The target was L-2-amino-thiazoline-4-carboxylic acid hydrolase from Pseudomonadota.

Target sequence: MSTNDLEKQLARKERDWQSMIRITHDFFHAWRKSVKDKHGEAAAKEMELAFWENVGVGTGEMYLKRGGKPEDLEQIAFTMQRASDVMGETAHMNKDGKDVLVVHTACPWMDSFRAAGLPNQCGEGCDRWFQVAAQTISPKVRVVTESQLPRGGDTCTRRFTLIG

Starting antibody Fv, numbered sequentially along each chain: VH: EVQLVESGGGVVQPGGSLRLSCAASGFTFSSYFMSWIRQAPGKGLEWVSGISNIYDVPYYRDSVKGRFTISRDNSRKTLYLQMNSLRAEDTAVYYCARALRGTGGRFSAGYWGQGTTVTVSS VL: DIVMTQTPLSLPVTPGEPASISCRSNQDLLSVSGNNLLEWYLQKPGQSPRLLIYKASKRASGVPDRFSGSGAGTDFTLRISRVEAEDVGVYYCMQPLYRPPTFGQGTKVDIK

Modelled complex:
């Protein structure tokens, strides 16, 4: 296989990946709109948060199924950062003493929420995902959001701490 | 109608083993978190073990970790509890329980079986 | 493990009168979703337990409306507005939020 053939294959897979990210956002926003249209905005918001809670449980259980350690903050935060990478979100980890930070510097959810007529409203669902995934892994792991891009911050920053 | 029927209880000596089964019907078994809850004679209720429906992740109270193994067979609609290295304090009625639907009901016991009795004595 | 403390442990009642059972947790039971995750169960003599109340205040299917739950955070109450003879048994509170889920000690409700 020539170098040119490998480069063409890589380019196609990157286009497919970007398409899947967009399709995933389209699925979420189409569903949310369906709830809003039938039951109103208050119900849509309630169900949006329940959606991210269910995703959070799935994330936490997959971590445990793969042998993840319940009190290893670096491993837990890395799992969250990897999930973000797969979704085309720009994130990294920082250590702060015993705590670990997951930091997003750019996020396509801001763009897709704006396009859905919900500018700056992506943060609460994202927070719920982090919090529920951590709680599912261990009740001793707490996640606190310190800043959010949709609220004018330079980043979305989540701090993972061990309690007790 | 939701039905949970436990079996496999009995009398065993300390250090022995038993395997409990819970036959489920009247609901989509693979869609629910399932639990074992026990009650020692004259005592209160104690959660023992649970298993998730998403990835079959097992959960145990500390006193049974390493001795008990929870599992499920979704094709047979059956929940199991393999109990090894049994001790006198494991003597109880063991109930099979199904969770409620929805967020925050995972460890709930919305439906209960009639229980099966395990007696550990010399 | 989260400790659930019920008061009283024994509650003699007169049919037709109200009754209350308290449950206190040593940990806040407010979930990240905004629900107080506290449940009440009844075990009638010789029977399996039955769920009465979930999310602190919601009645399970088929539970009579004389049963009501209230409270938030760490302090919760089960109230029976008019006790009936069939209400005798042991009542348990339980928290399903933290692992392991834990029950209170039980409150035995009996006719005087």

Every structure and every effect on binding described here was computed rather than measured.

## Round 1

Heavy-chain Y55->R in CDR-H2 was paired with light-chain R99->P in CDR-L3. Neither original residue had assignable contacts, because the starting design could not be placed reliably on the target. Predicted binding was reduced, and the starting design was kept. The variant also lacked a reliable placement, so no contact explained the loss.

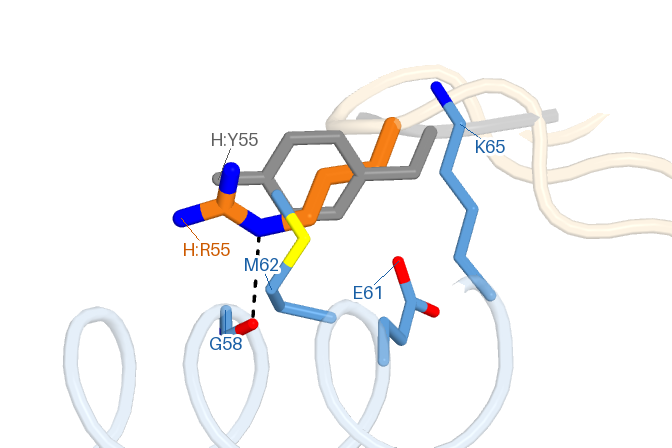
Heavy-chain Y55->R, with the old side chain in gray, the new one in orange, and target G58, E61, M62 and K65 in blue. Dashes in these pictures mark polar contacts in a single prediction; the text follows the consensus of the predictions, so the two can differ.

## Round 2

Two conservative heavy-chain substitutions, S52->T in CDR-H2 and R106->K in CDR-H3, replaced residues with no established partners. The pair was computed to be unfavorable and was dropped. It preserved the hydroxyl and the positive charge, but with the binding mode still uncertain, the cause could not be traced.

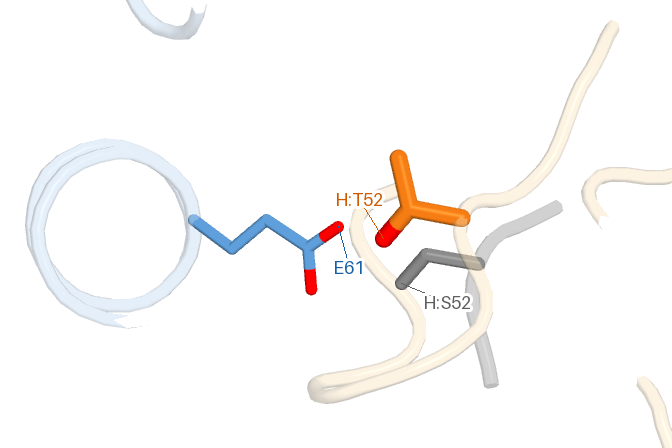
Heavy-chain S52->T beside target E61.

## Round 3

Light-chain V32->H and S33->W put aromatic rings in place of small CDR-L1 side chains whose contacts were undefined. The modelled interaction got weaker, leaving the start as the best design so far. The added bulk may have been hard to accommodate, although there was no dependable complex to show it.

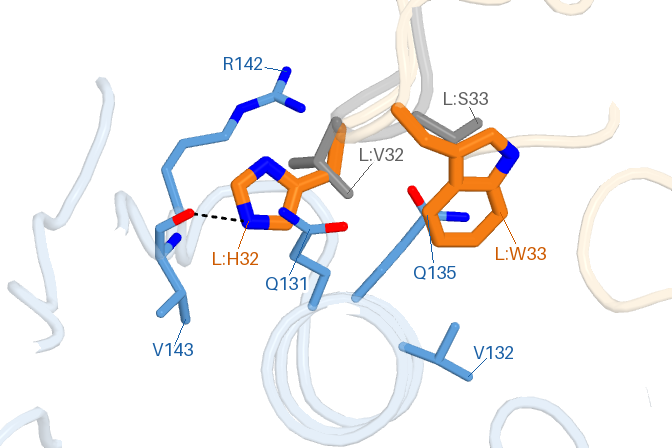
Light-chain V32->H and S33->W, superposed near target Q131, V132, Q135, R142 and V143.

## Round 4

Heavy-chain T103->V and G104->P changed adjacent CDR-H3 residues, again without known partners. Predicted binding was improved, and both substitutions were carried forward.

The antibody now took up a well-defined position. Heavy-chain V103 lay against target E53, N54 and V57 on a helix, while heavy-chain P104 grazed target E53. Exchanging a hydroxyl for a methyl probably suited the nonpolar surface around target V57, and proline may have stiffened the loop. Their separate contributions were not tested.

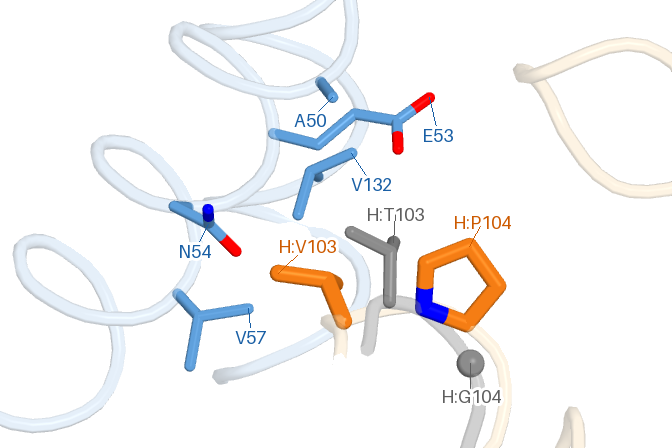
Heavy-chain T103->V and G104->P with target A50, E53, N54, V57 and V132.

## Round 5

The substitutions were heavy-chain S52->F and Y55->W. The serine had hydrogen-bonded to target E61, and the tyrosine had covered target G58, E61 and M62, with a backbone hydrogen bond to K65. The pair was predicted to be severely damaging and was discarded. The complex was no longer well defined. Phenylalanine cannot replace a hydroxyl's bond to a carboxylate, and both larger side chains may have crowded the helix.

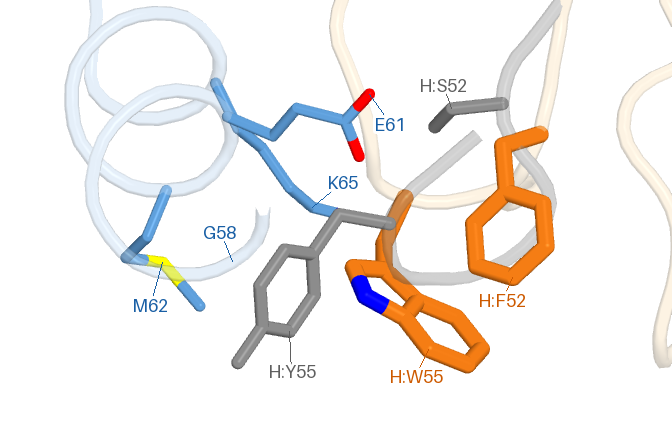
Heavy-chain Y55->W and S52->F, superposed near target G58, E61, M62 and K65.

## Round 6

Heavy-chain Y55->F removed the hydroxyl from the ring lying over target G58, E61 and M62. Light-chain L97->K replaced a CDR-L3 leucine that just reached target Q135. Predicted binding was reduced, so the round 4 design stood. The variant's placement was uncertain, and either the missing hydroxyl or the new charge at a nonpolar position could have been responsible.

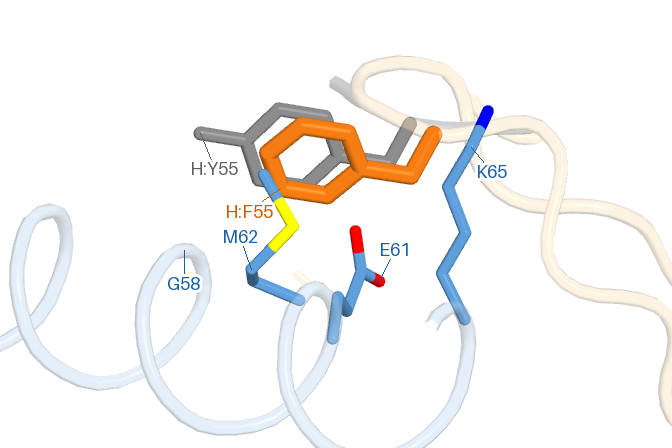
Heavy-chain Y55->F with target G58, E61, M62 and K65.

## Round 7

Heavy-chain Y55->K came with light-chain R99->K. The tyrosine had rested on the target helix around G58 and M62, and the arginine had hydrogen-bonded to the backbone of target I137. The modelled interaction got much weaker, and neither substitution was kept. No reliable contacts remained. Lysine offers neither tyrosine's flat face nor arginine's spread of hydrogen-bond donors, and either loss may have mattered.

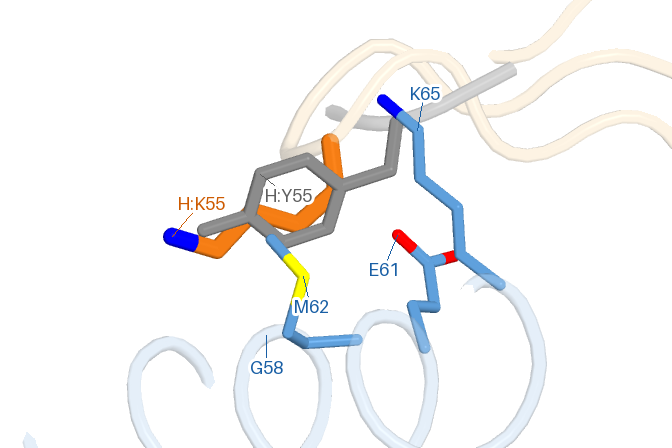
Heavy-chain Y55->K with target G58, E61, M62 and K65.

## Round 8

Heavy-chain Y59->N shortened a CDR-H2 residue hydrogen-bonded to target E61. Light-chain V32->A trimmed one that leaned on target R128 and Q131 and made a backbone hydrogen bond to R128. This combination was computed to be unfavorable and was set aside. The antibody lost its defined position, perhaps because the shorter side chains no longer reached their partners.

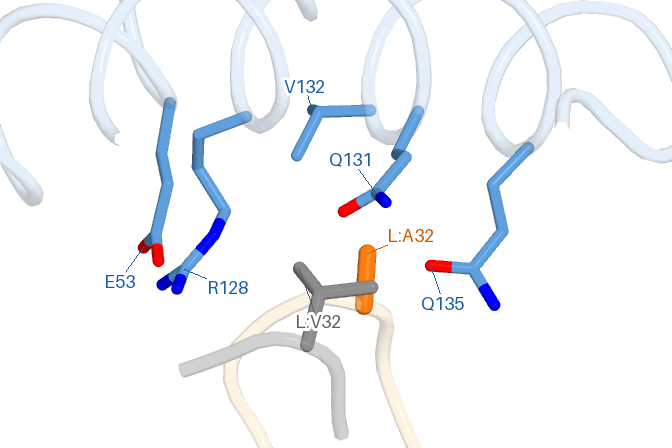
Light-chain V32->A among target E53, R128, Q131, V132 and Q135.

## Round 9

Heavy-chain S52->I and light-chain Y98->V replaced the serine bonded to target E61 and a CDR-L3 tyrosine resting on target P139. Predicted binding was greatly reduced, and the round 4 design remained the best so far. The variant gave no trustworthy complex. Isoleucine probably made a poor neighbor for the glutamate, while valine gave up the ring-against-ring contact that aromatic residues often make with proline.

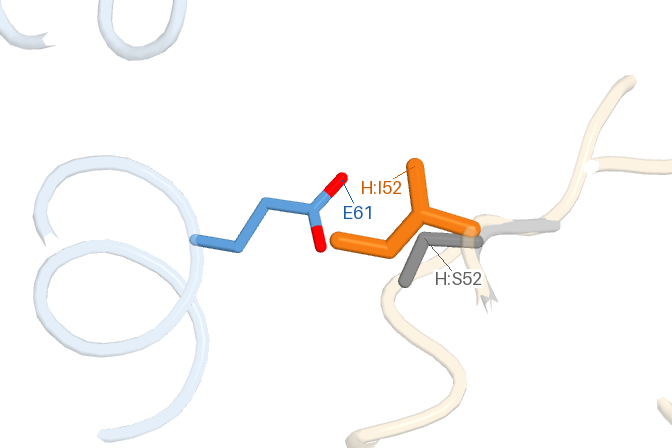
Heavy-chain S52->I, superposed beside target E61.

## Round 10

Light-chain S31->D and V32->T made CDR-L1 more polar. The serine had no persistent contact, whereas the valine had engaged target R128 and Q131. The modelled interaction got stronger, making this the best design so far.

Light-chain D31 brushed target Q135, and light-chain T32 sat against target Q131 and Q135, its backbone hydrogen bond now going to Q135. Elsewhere, heavy-chain I54 met target V57, light-chain L97 settled onto target Q135, and heavy-chain V103 exchanged target N54 for V132. Heavy-chain Y59 lost its bond to target E61. Such scattered changes suggested a small reseating of the whole antibody, attributable to neither substitution alone.

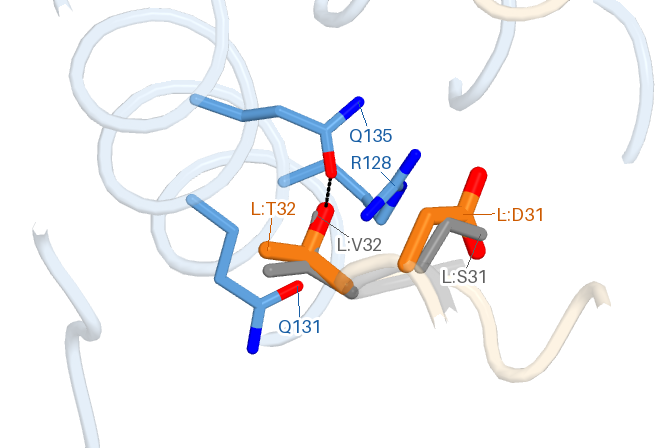
Light-chain V32->T and S31->D, superposed near target R128, Q131 and Q135.

## Round 11

Heavy-chain Y59->F was combined with the light-chain reversion T32->V. The tyrosine had only skimmed target E61 and L64, while the threonine had lain against target Q131 and Q135. The pair was predicted to be damaging and was not retained.

Light-chain V32 kept the threonine's contacts, and heavy-chain F59 rested on target L64. Heavy-chain F33, S52 and I54 gained contacts with target E61, but heavy-chain R106 lost its salt bridge to that glutamate, and heavy-chain V103 left target V57 and V132. The loosening of CDR-H3 may have outweighed the gains.

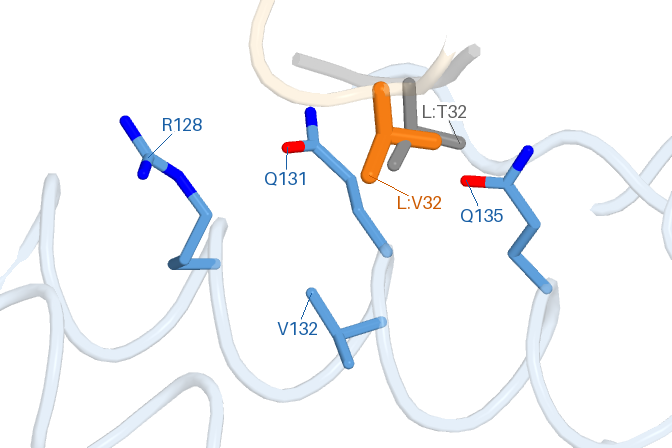
Light-chain T32->V with target R128, Q131, V132 and Q135.

## Round 12

Heavy-chain S52->N and Y55->N placed amides where the serine had bonded to target E61 and the tyrosine had covered target G58 and M62. The result was computed to be strongly unfavorable, and the round 10 design stayed. The binding mode became uncertain. Although asparagine can donate hydrogen bonds, it probably reproduced neither serine's compact geometry nor tyrosine's broad surface.

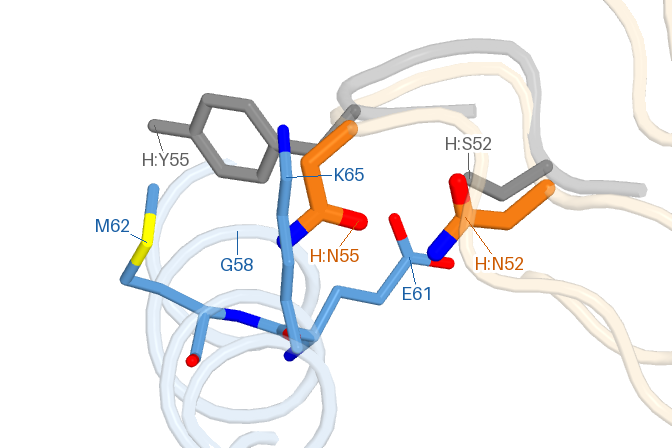
Heavy-chain Y55->N and S52->N, superposed near target G58, E61, M62 and K65.

## Round 13

Light-chain T32->V was tried with heavy-chain P58->T in CDR-H2. The threonine had contacted target Q131 and Q135, and the proline had no lasting partner. This pairing was predicted to be advantageous, and both substitutions were adopted.

Light-chain V32 kept those contacts and added target V132, a natural nonpolar partner. Light-chain S33 gained a hydrogen bond to target E53, while heavy-chain I54 and V103 parted from target V57 and V132, respectively. Heavy-chain T58 made no steady contact, so any effect was probably through loop shape. Since the same reversion appeared in round 11, the accompanying heavy-chain substitution evidently made the difference between the two outcomes.

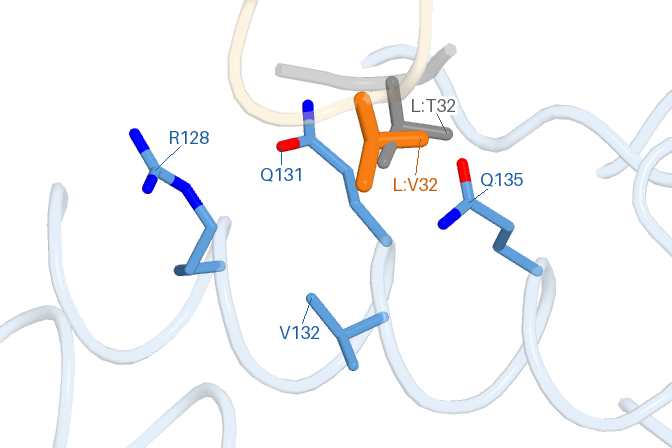
Light-chain T32->V beside target R128, Q131, V132 and Q135.

## Round 14

Heavy-chain Y59->S removed a ring that by now lay against target L64, and light-chain S33->D replaced the serine bonded to target E53. Predicted binding was sharply reduced, so the round 13 design was kept. The variant could not be placed with confidence. Repulsion between the new aspartate and target E53 was a plausible cause, as was the lost aromatic packing.

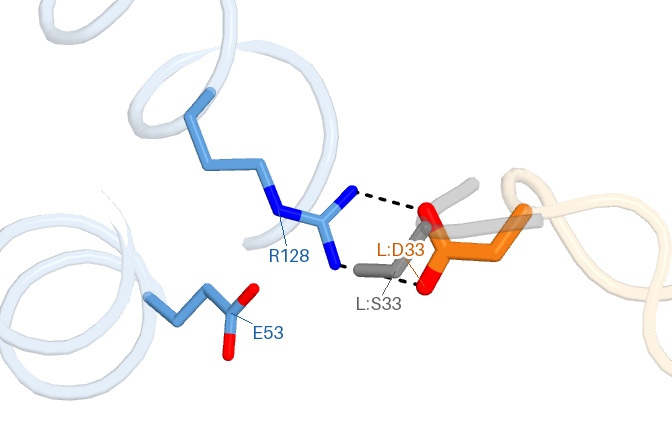
Light-chain S33->D with target E53 and R128.

## Round 15

Heavy-chain V57->W enlarged a CDR-H2 residue nestled against target E61 and K65. Light-chain L97->V shortened one that spanned target Q135 and P139. The modelled interaction became far weaker, and the pair was rejected. No clear binding mode survived. Tryptophan may have overfilled its site, and valine may have fallen short of the surface that leucine reached.

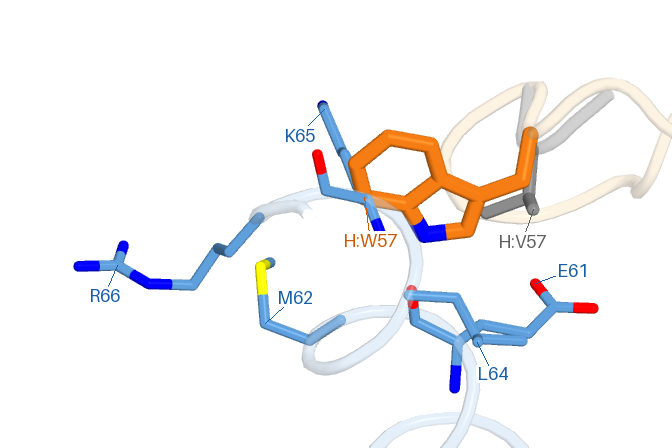
Heavy-chain V57->W, superposed near target E61, M62, L64, K65 and R66.

## Round 16

Heavy-chain F107->L altered a CDR-H3 residue with no regular target contact, and light-chain D31->G removed a side chain at the fringe of target Q135. Together they were computed to be unfavorable, and neither was carried forward.

Contacts at both positions stayed much the same, but heavy-chain Y59 left target L64 and light-chain S33 lost its bond to target E53. The effect was probably indirect, through a more flexible CDR-L1 or altered packing within the antibody.

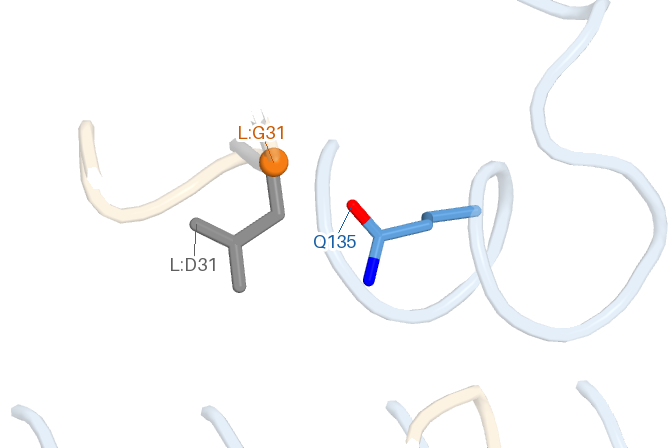
Light-chain D31->G beside target Q135.

## Round 17

Heavy-chain R101->K in CDR-H3 accompanied light-chain P96->F in CDR-L3. Neither original residue had touched the target consistently. Predicted binding was improved, and both substitutions were kept.

The new residues made no steady target contact either, and heavy-chain Y59 lost its packing against target L64. The contacts therefore did not explain the gain, though better internal support for the loops was one possibility.

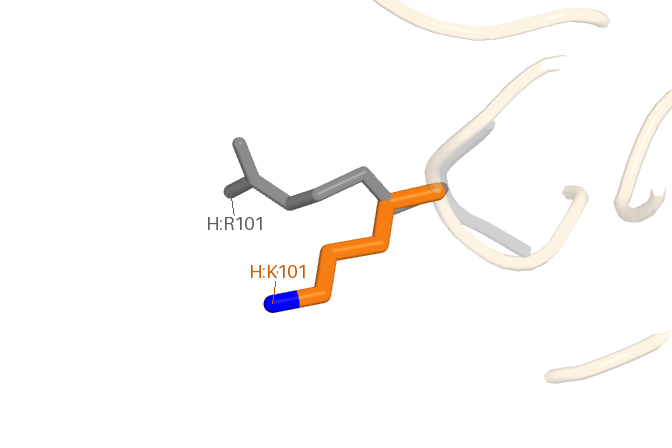
Heavy-chain R101->K, with no target residue near enough to be drawn.

## The resulting design

The round 17 design was the best overall, with a confidently modelled interface and predicted binding greatly improved over the start. It carried heavy-chain P58->T, R101->K, T103->V and G104->P, together with light-chain S31->D and P96->F. Light-chain position 32 had returned to valine.

Final sequence: VH: EVQLVESGGGVVQPGGSLRLSCAASGFTFSSYFMSWIRQAPGKGLEWVSGISNIYDVTYYRDSVKGRFTISRDNSRKTLYLQMNSLRAEDTAVYYCARALKGVPGRFSAGYWGQGTTVTVSS VL: DIVMTQTPLSLPVTPGEPASISCRSNQDLLDVSGNNLLEWYLQKPGQSPRLLIYKASKRASGVPDRFSGSGAGTDFTLRISRVEAEDVGVYYCMQFLYRPPTFGQGTKVDIK

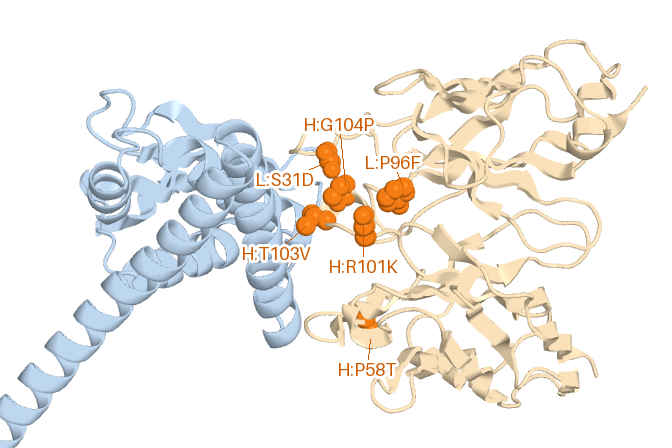
The whole final complex, with the target in pale blue, the antibody in pale orange, and side chains that differ from the start as orange spheres.

## What the target favors

Along the target helix from E53 to K65, the predictions favored polar partners for E61 surrounded by close packing. Heavy-chain S52 supplied a small hydrogen-bond donor and heavy-chain R106 a salt bridge, while heavy-chain V57 packed against the same glutamate. Heavy-chain Y55 laid its ring over target G58, E61, M62 and K65. A compact nonpolar heavy-chain V103, introduced together with the proline after it, covered target E53, N54 and V57.

From target Q131 to P139, the favored design relied on the light chain. Light-chain V32 fitted against target Q131, V132 and Q135, at a position that also accommodated the similarly shaped threonine. Aliphatic light-chain L97 and aromatic Y98 met target P139, and light-chain R99 hydrogen-bonded to the backbone of target T136 and I137. Light-chain S33 offered a neutral hydroxyl to target E53 on the other helix.

The predictions argued against enlarging heavy-chain S52 or V57, replacing heavy-chain Y55 or Y59, shortening light-chain V32, L97 or Y98, giving up light-chain R99, and putting an acidic or bulky residue at light-chain position 33. Each caution rested on paired substitutions, so none was established alone. Gains also came in rounds that changed residues with no steady target contact, suggesting that the predictions favor preserving the contacting side chains while adjusting the loops that hold them.